An aspartate sits just beyond the end of a strand in the DUF1652 domain-containing protein of Pseudomonas, putting a negative charge beside a largely hydrophobic helical surface. This site was the target of an antibody Fv. All structures and binding outcomes described here were computed, and none was measured in an assay.

Target sequence: MALNHSEIERLFAKHMPICSCQAKSHDDGTTTLRFTHRDTHDTLTLDAMPDGQLQTERSIQRLCLTLEGEFTSLLARRDAPASRHG

Starting design: VH: QVQLQESGPGLVKPSETLSLTCTVSGGSMGLFYWSWIRQPPGKGLEWIGYIEPDGETEYNPSLKSRVTISVDTAKNQFSLNLNSVTAADTAVYYCARERIRMRLNGTLVEPEFVWGQGTPVTVSS VL: DIVMTQSPLSLPVTPGEPASMSCRSSQSLLRGNDYSGLDWYLQKPGQSPQLLIYLASNRFSGVSDRFSGSGSGTNFTLKISRVEAEDVGVYYCMQNLRTPYTFGPGTKVDIK

Computed backbone of the complex, before any changes:
Amino acid sequence: MALNHSEIERLFAKHMPICSCQAKSHDDGTTTLRFTHRDTHDTLTLDAMPDGQLQTERSIQRLCLTLEGEFTSLLARRDAPASRHG
Amino acid sequence: QVQLQESGPGLVKPSETLSLTCTVSGGSMGLFYWSWIRQPPGKGLEWIGYIEPDGETEYNPSLKSRVTISVDTAKNQFSLNLNSVTAADTAVYYCARERIRMRLNGTLVEPEFVWGQGTPVTVSS
Amino acid sequence: DIVMTQSPLSLPVTPGEPASMSCRSSQSLLRGNDYSGLDWYLQKPGQSPQLLIYLASNRFSGVSDRFSGSGSGTNFTLKISRVEAEDVGVYYCMQNLRTPYTFGPGTKVDIK
């Protein structure tokens, strides 16, 4: 059973309420997901999320747990002073 | 830095199952695709398949009937099983992980695409 | 399956000189007019492949600015502005737009 855009957006907002979500499906079996942080207004976009990842509430819930950590990590690295790799 | 290390037997008999494990150190299992790629001696690279963040798999159609990829997040490992091997399956096997493509404030986040060192596997009687 | 081809298959080079190689795909790799799902890897002798260029033209961190990628859709080029001895190896293009992911046959770069 495939979820439509509104259901996907609602489920992401439900399980990751610090962000709003916009979804746009593509003909290549992927969906672009754009998350906007409600407090900082930073955006995180997943360009080509495989549609198989977006088929159930459980899958979306799992993605939210990981996604929140990744978003936090990316923002922390942006705010840190520049440093060498490694 | 994240490191991936393949392990498993270097010699497998024809018709048996090739089993390899990739151990991930220095990083999380996050929003990543976990892949197996192989390279026969003196030849190019062939993508075997990957497992997605939610556990769904995609396999190269040429191998799909014989391959299983699985993940054990508690051990930071993912595995390859390839059934009914022949001499054509002799190759160096690489594990790899790939971060889902992301943009932060419109700017492309550099991919995290990490390969293991590779492990040679010979299929021979 | 998207078939990837590369030319030349063997590229003898002289240190200090520029080098160029190409990659073609049997189908467009362009996703929604946004980017092309084409990566370039270098496999040095005895090593695993390492990422050089992602999404056709983006240089990976730590990769020398002597490397540049260009192209879109079905035709792609990797250039080395000044070849060095450490550049020896096999260069692979790979498409990651659609599964199964597929690699080109490689361009083997050697010092002549």
């Amino acid at each position: 059973m495939a979820l439509n855009h509104s259901e996907i957006e609602r489920l992401f907002a439900k399980h990751m309420p610090i962000c709003s979500c916009q979804a746009k499906s593509h003909d290549d079996g992927t969906t672009t997901l754009r998350f906007t942080h409600r407090d900082t207004h930073d955006t995180l976009t997943l360009d080509a999320m495989p549609d198989g990842q977006l088929q159930t509430e459980r899958s979306i819930q799992r993605l939210c747990l990981t996604l929140e950590g990744e978003f936090t990590s990316l923002l922390a690295r942006r705010d840190a002073p520049a440093s060498r790799h490694g | 830095q994240v490191q991936l290390q393949e392990s498993g037997p270097g010699l497998v008999k024809p018709s048996e199952t090739l089993s390899l494990t990739c151990t991930v150190s220095g990083g999380s299992m996050g929003l990543f695709y976990w892949s197996w790629i192989r390279q026969p001696p003196g030849k190019g690279l062939e993508w075997i398949g990957y497992i997605e963040p939610d556990g769904e798999t995609e396999y190269n159609p040429s191998l799909k009937s014989r391959v299983t990829i699985s993940v054990d997040t508690a051990k930071n490992q993912f595995s390859l099983n390839l059934n009914s091997v022949t001499a054509a399956d002799t190759a160096v096997y690489y594990c790899a992980r790939e971060r889902i493509r992301m943009r932060l404030n419109g700017t492309l986040v550099e991919p995290e695409f990490v390969w293991g060192q590779g492990t040679p596997v010979t299929v021979s009687s | 399956d998207i078939v990837m081809t590369q030319s030349p298959l063997s590229l003898p080079v002289t240190p200090g000189e520029p080098a160029s190689m190409s990659c073609r795909s049997s189908q467009s790799l362009l996703r929604g007019n946004d980017y092309s799902g084409l990566d370039w890897y270098l496999q040095k002798p005895g090593q695993s492949p390492q990422l050089l260029i992602y999404l056709a033209s983006n240089r990976f961190s730590g990769v020398s600015d002597r490397f540049s990628g260009s192209g879109s859709g079905t035709n792609f080029t990797l250039k080395i502005s000044r070849v060095e001895a450490e550049d020896v190896g096999v260069y692979y293009c790979m498409q990651n737009l659609r599964t199964p992911y597929t690699f080109g046959p490689g361009t083997k770069v050697d010092i002549k």

Heavy- and light-chain residues carry the prefixes H: and L:, numbered sequentially along each chain, while target residues have no prefix. In the starting design, CDR-H3 paired backbone to backbone with Thr43, Thr45 and the aspartate, Asp47, and laid hydrophobic side chains against the strand and a neighbouring helix. Each variant was built on the baseline, the best design up to that point.

## Variant 1

Mutating H:arginine 101 to leucine left predicted affinity about the same. Both residues made a backbone hydrogen bond with Asp47, which needs no particular side chain.

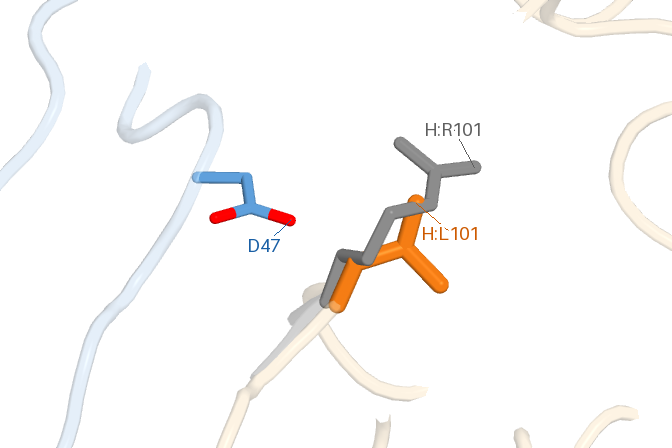
H:arginine 101 to leucine beside Asp47, with the old side chain gray, the new one orange and the target blue. Only one of the repeated predictions is pictured each time, with dashes for its possible hydrogen bonds; the text counts only contacts that most of the models share.

## Variant 2

With H:arginine 103 to phenylalanine, H:leucine 104 to valine and L:arginine 31 to tyrosine, computed binding held steady. Salt bridges from H:Arg103 to Asp47 and L:Arg31 to Asp28 disappeared, and H:Val104 no longer reached Phe71 or Leu75. New hydrogen bonds, from L:Tyr31 to Asp47 and H:Asn105 to Thr43, may have compensated.

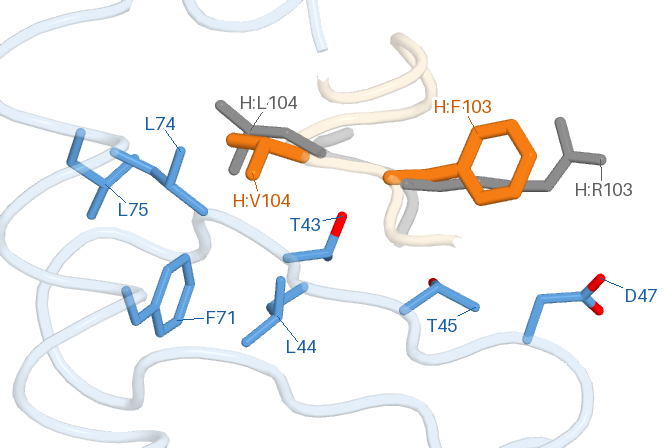
H:arginine 103 to phenylalanine and H:leucine 104 to valine, with Thr45, Asp47, Phe71 and Leu74.

## Variant 3

Predicted affinity increased with H:aspartate 54 to asparagine, H:glutamate 56 to tyrosine and H:isoleucine 100 to methionine. In CDR-H2, H:Asp54 had only rested against Gln53, whereas H:Asn54 hydrogen-bonded to it and touched Arg62. H:Tyr56 covered Pro50, Gly52 and Gln53, where glutamate had made no lasting contact. H:Met100 merely grazed Met49, against which isoleucine had packed. The fuller CDR-H2 surface plausibly explained the gain, although no mutation was isolated. All three entered the baseline.

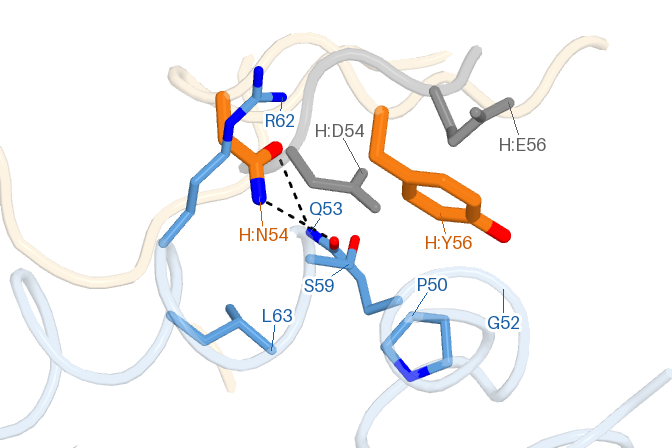
H:aspartate 54 to asparagine and H:glutamate 56 to tyrosine, with Pro50, Gly52, Gln53 and Arg62.

## Variant 4

Combining H:tyrosine 33 to aspartate, H:asparagine 105 to methionine and L:leucine 97 to isoleucine sent computed binding down. H:Asp33 lost the ring's packing on Pro50. H:Met105 kept the backbone pairing with Thr43 but lacked the amide that had hydrogen-bonded to Asp42. Either loss could have mattered; neither L:Leu97 nor L:Ile97 engaged the target.

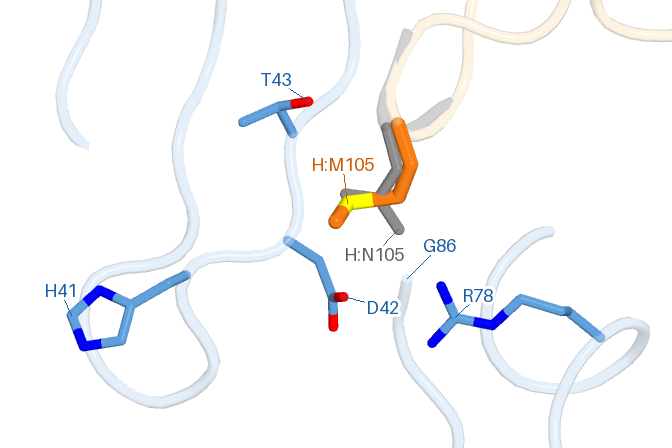
H:asparagine 105 to methionine, with Asp42 and Thr43.

## Variant 5

The single mutation L:arginine 31 to asparagine decreased predicted affinity. In this baseline, the CDR-L1 arginine formed a salt bridge with Asp28, hydrogen-bonded to His26, Thr30 and the Asp47 backbone, and lay against Ala48. The shorter, neutral asparagine held none of these, and heavy-chain packing around Pro50 also loosened. Reach and charge probably both contributed.

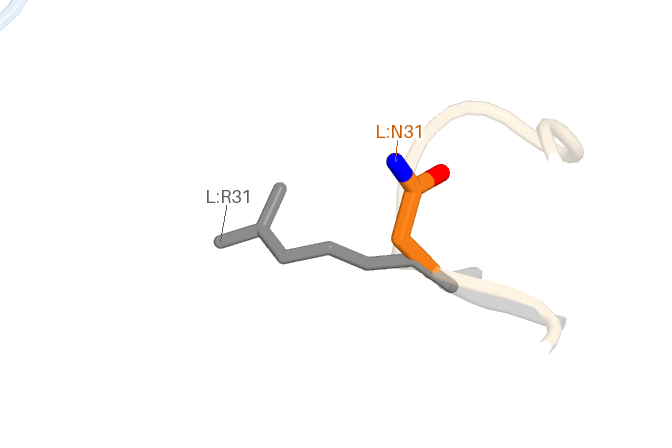
L:arginine 31 to asparagine, with the old binder laid onto the new pose and no target residue close enough to draw.

## Variant 6

Computed binding went down with H:tyrosine 50 to isoleucine and L:tyrosine 35 to serine. The rings had only brushed Pro50 and Asp47, respectively, and their replacements made no steady contact. H:Tyr56 also came away from Pro50 and Gly52, suggesting that one or both rings supported neighbouring contacts.

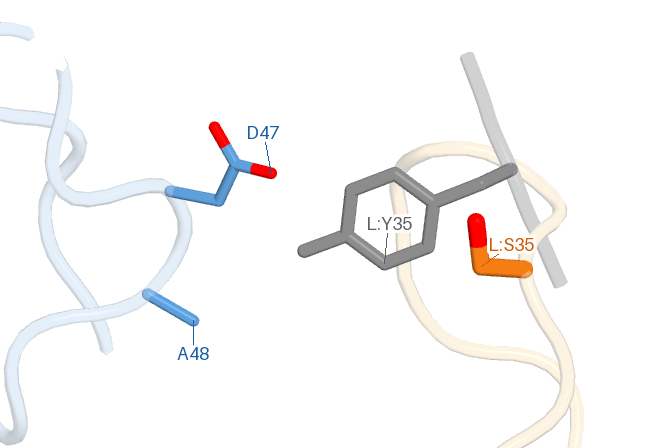
L:tyrosine 35 to serine, with Asp47 and Ala48.

## Variant 7

On its own, H:leucine 104 to valine increased predicted affinity. Valine kept Leu74 but gave up Phe71, while H:Asn105 gained a backbone hydrogen bond to Thr43. Branched close to the backbone, valine favors extended conformations and may have steadied the strand pairing here. It joined the baseline.

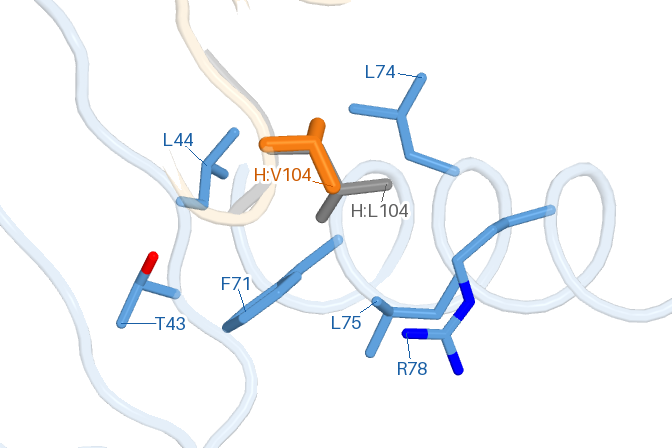
H:leucine 104 to valine, with Thr43, Phe71, Leu74 and Leu75.

## Variant 8

For H:tyrosine 33 to glycine, H:arginine 103 to leucine and L:tyrosine 35 to phenylalanine, predicted affinity decreased. H:Gly33 lost a light contact with Ala48 and Pro50, H:Leu103 traded the Asp47 salt bridge for packing on Thr45, and L:Phe35 left Asp47. The pose shifted, and although H:Arg101 and L:Arg31 formed salt bridges with Asp47, these apparently did not make up the difference.

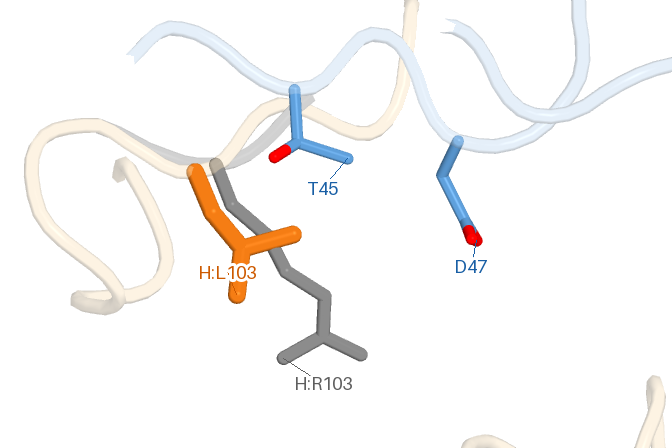
H:arginine 103 to leucine, with Thr45 and Asp47.

## Variant 9

Changing H:threonine 107 to glutamine had no appreciable effect on computed binding. Although this position lay in CDR-H3, neither side chain made steady contact with the target.

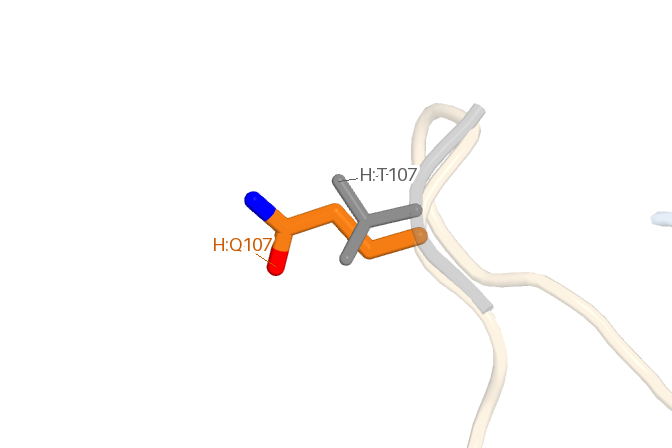
H:threonine 107 to glutamine, with no target residue close enough to draw.

## Variant 10

Computed binding went down sharply with H:leucine 31 to lysine, H:arginine 103 to tyrosine and L:arginine 31 to tyrosine. H:Lys31 formed a salt bridge with Glu70 but abandoned leucine's packing on Thr66 and Leu67. Both tyrosines rested on Asp47 without replacing the arginines' salt bridges, and H:Arg101 lost its backbone bond there. Variant 2 had tolerated aromatics at both arginine positions, so the lysine or the changed baseline may have made the difference.

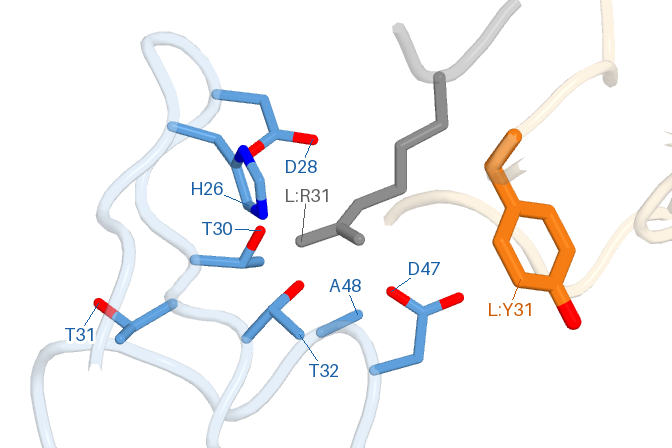
L:arginine 31 to tyrosine, with His26, Asp28, Thr30 and Asp47.

## Variant 11

Together, H:tyrosine 33 to phenylalanine, L:arginine 31 to lysine and L:leucine 97 to phenylalanine decreased predicted affinity. The new rings packed more closely on Pro50 and Asp28, respectively. L:Lys31 preserved the Asp28 salt bridge and the Thr30 hydrogen bond, but lost the bonds to His26, Thr32 and the Asp47 backbone. Its compact amino group was perhaps a poor substitute for arginine's broad guanidinium.

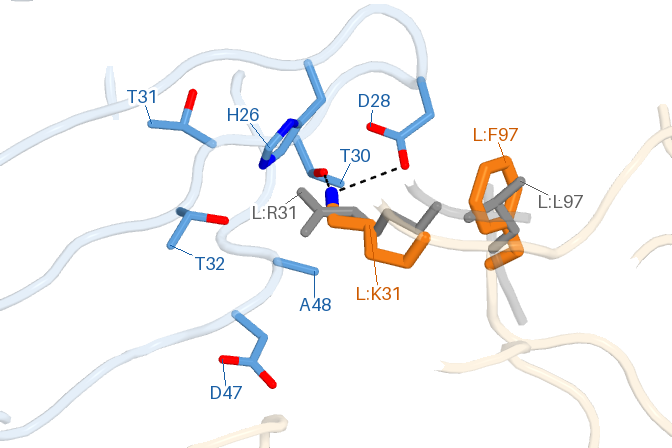
L:arginine 31 to lysine and L:leucine 97 to phenylalanine, with His26, Asp28, Thr30 and Thr32.

## Variant 12

A large decrease in predicted affinity followed H:leucine 31 to tyrosine, H:asparagine 54 to arginine and H:valine 104 to leucine. The antibody adopted a different pose. H:Tyr31 moved from Thr66, Leu67 and Glu70 to Glu68, Gly69 and Thr72, while H:Arg54 left Gln53 for a salt bridge with Glu68. H:Leu104 touched Leu46 as well as Leu74. Since that leucine had fitted the original pose, the bulkier residues at H:31 and H:54 were the likelier causes.

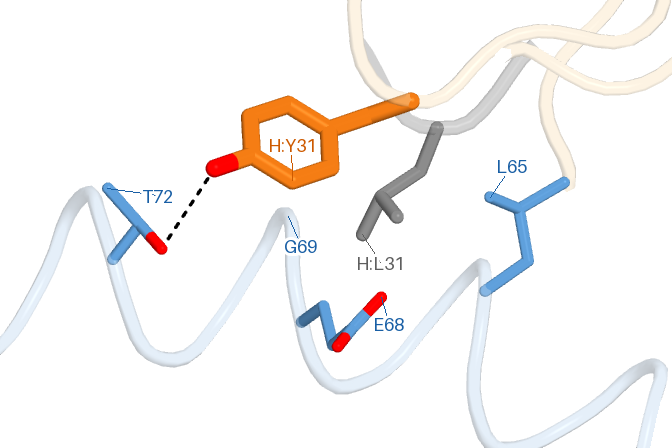
H:leucine 31 to tyrosine, with Glu68, Gly69 and Thr72, and the old binder laid onto the new pose.

## Variant 13

When H:arginine 101 to leucine was repeated on the current baseline, computed binding went down. Leucine retained both the backbone bond and the packing at Asp47, so the contacts did not explain the departure from variant 1.

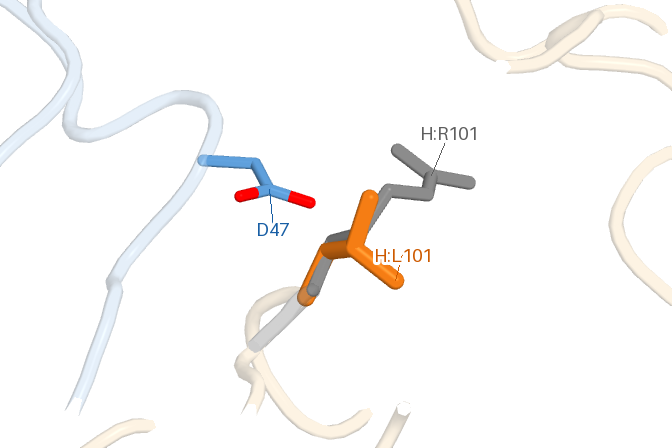
H:arginine 101 to leucine, with Asp47.

## Variant 14

Pairing H:tyrosine 33 to phenylalanine with L:arginine 31 to lysine decreased predicted affinity. H:Phe33 again packed on Pro50, while L:Lys31 retained only the Asp28 salt bridge from arginine's network. The loss in variant 11 therefore did not require L:Phe97, though these two mutations remained unseparated.

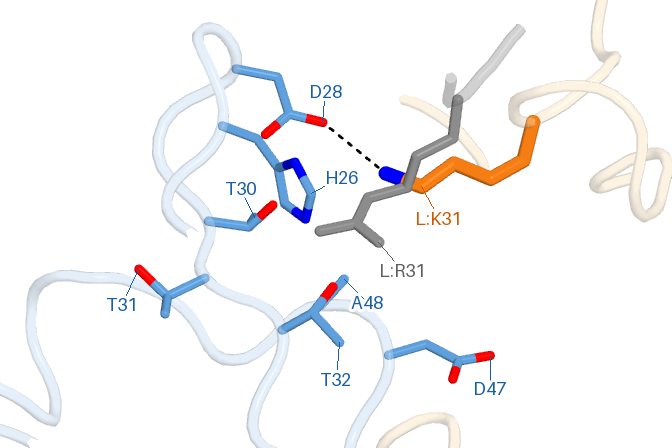
L:arginine 31 to lysine, with His26, Asp28, Thr30 and Thr32.

## Variant 15

With H:glutamate 52 to alanine and H:valine 104 to leucine, computed binding went up. Alanine surrendered glutamate's hydrogen bond to Gln53, but H:Tyr33 now bonded to that residue, and H:Asn54 bonded to the backbones of Gln53 and Ser59. H:Leu104 reached Phe71 and Leu75 as well as Leu74, while H:Asn105 lost its extra bond to Thr43. Because valine had earlier outperformed leucine, the smaller H:Ala52 may have helped by letting its neighbours settle closer, but it was never tested alone. Both mutations entered the baseline.

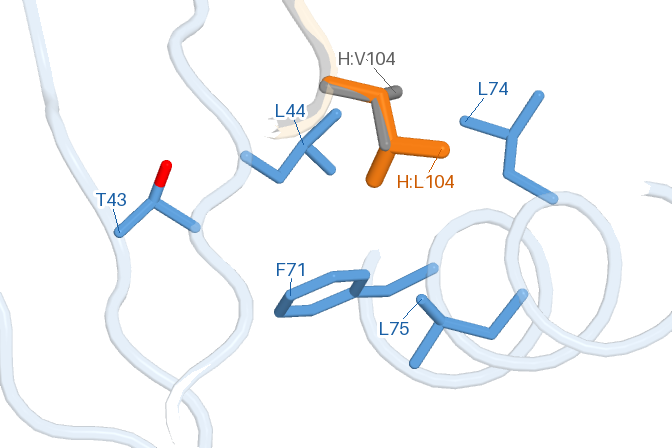
H:valine 104 to leucine, with Phe71, Leu74 and Leu75.

## Variant 16

Predicted affinity was essentially unchanged by L:tyrosine 35 to asparagine. The tyrosine's hydrogen bond to Asp47 vanished, but H:Arg101 gained a salt bridge to the same residue, possibly offsetting the loss.

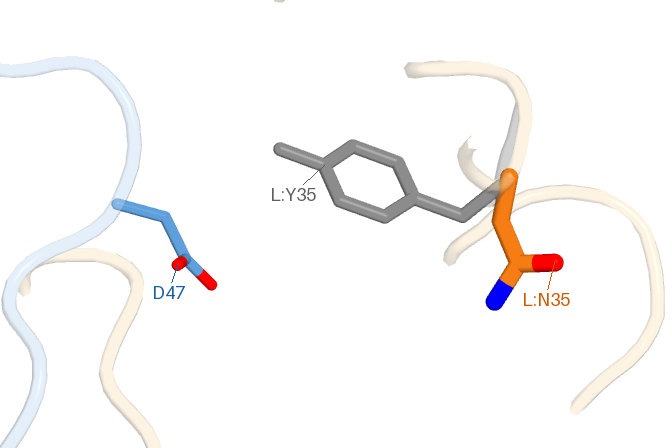
L:tyrosine 35 to asparagine, with Asp47.

## Variant 17

H:leucine 31 to histidine, H:glycine 55 to lysine and H:tyrosine 56 to serine sent computed binding far down. The complex could not be modelled reliably, so the new contacts were unknown. The mutations removed the leucine at Leu67 and the ring over Pro50, and put a positive charge where glycine had skimmed Arg62. Any of these could have contributed.

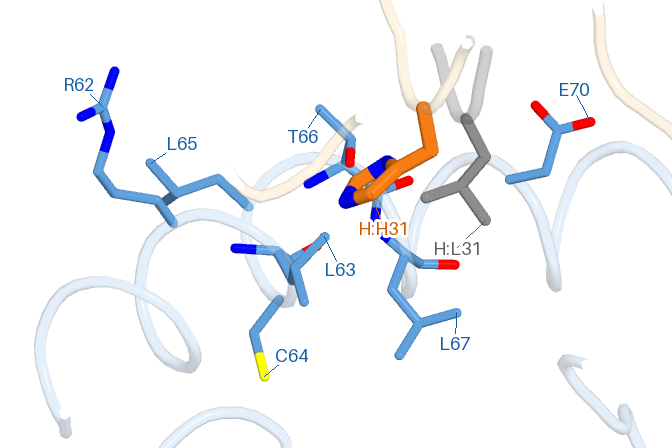
H:leucine 31 to histidine, with Thr66, Leu67 and Glu70, and the variant laid onto the earlier design's pose.

## What the target favored

Variant 15 was the best design, with a confidently modelled interface and predicted affinity far above the start. It differed from the starting sequence by H:Ala52, H:Asn54, H:Tyr56 and H:Met100.

Final design: VH: QVQLQESGPGLVKPSETLSLTCTVSGGSMGLFYWSWIRQPPGKGLEWIGYIAPNGYTEYNPSLKSRVTISVDTAKNQFSLNLNSVTAADTAVYYCARERMRMRLNGTLVEPEFVWGQGTPVTVSS VL: DIVMTQSPLSLPVTPGEPASMSCRSSQSLLRGNDYSGLDWYLQKPGQSPQLLIYLASNRFSGVSDRFSGSGSGTNFTLKISRVEAEDVGVYYCMQNLRTPYTFGPGTKVDIK

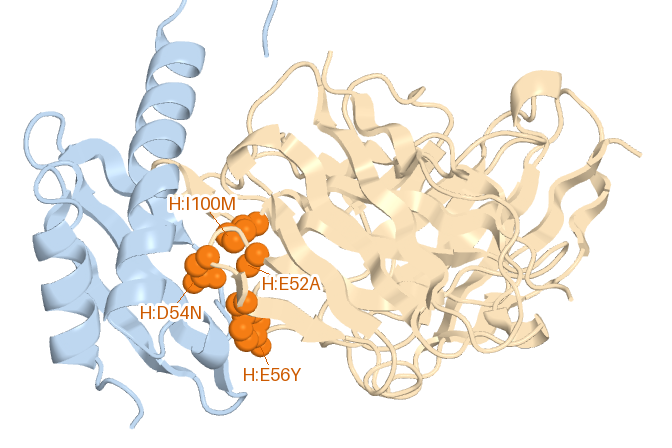
The final complex, with the target pale blue, the binder pale orange and the side chains that differ from the start shown as orange spheres.

The predictions favored a CDR-H3 backbone paired with Thr43, Thr45 and Asp47, with the amide of H:Asn105 at Asp42. Hydrophobic side chains flanked this pairing: H:Met100 on Met49, H:Met102 on Leu44 and Leu46, and H:Leu104 and H:Val109 around Leu74. Whether leucine or valine suited H:104 appeared to depend on the rest of the design.

Around Pro50 and Gln53, the favored combination was tyrosine at H:33 and H:56, a neutral amide at H:54 and a small residue at H:52. The acidic residues were best met by arginines, with L:Arg31 at Asp28, H:Arg99 at Glu70, and H:Arg101 and H:Arg103 near Asp47, although replacements at L:31, H:101 and H:103 were tolerated in the starting design.

The predictions argued against shortening L:Arg31, removing H:Tyr33, or replacing H:Leu31 at Leu67 with a charged or aromatic residue. The last two warnings rested on combined mutations, but every variant that altered H:Leu31 showed a large decrease in predicted affinity, even when it formed a new salt bridge.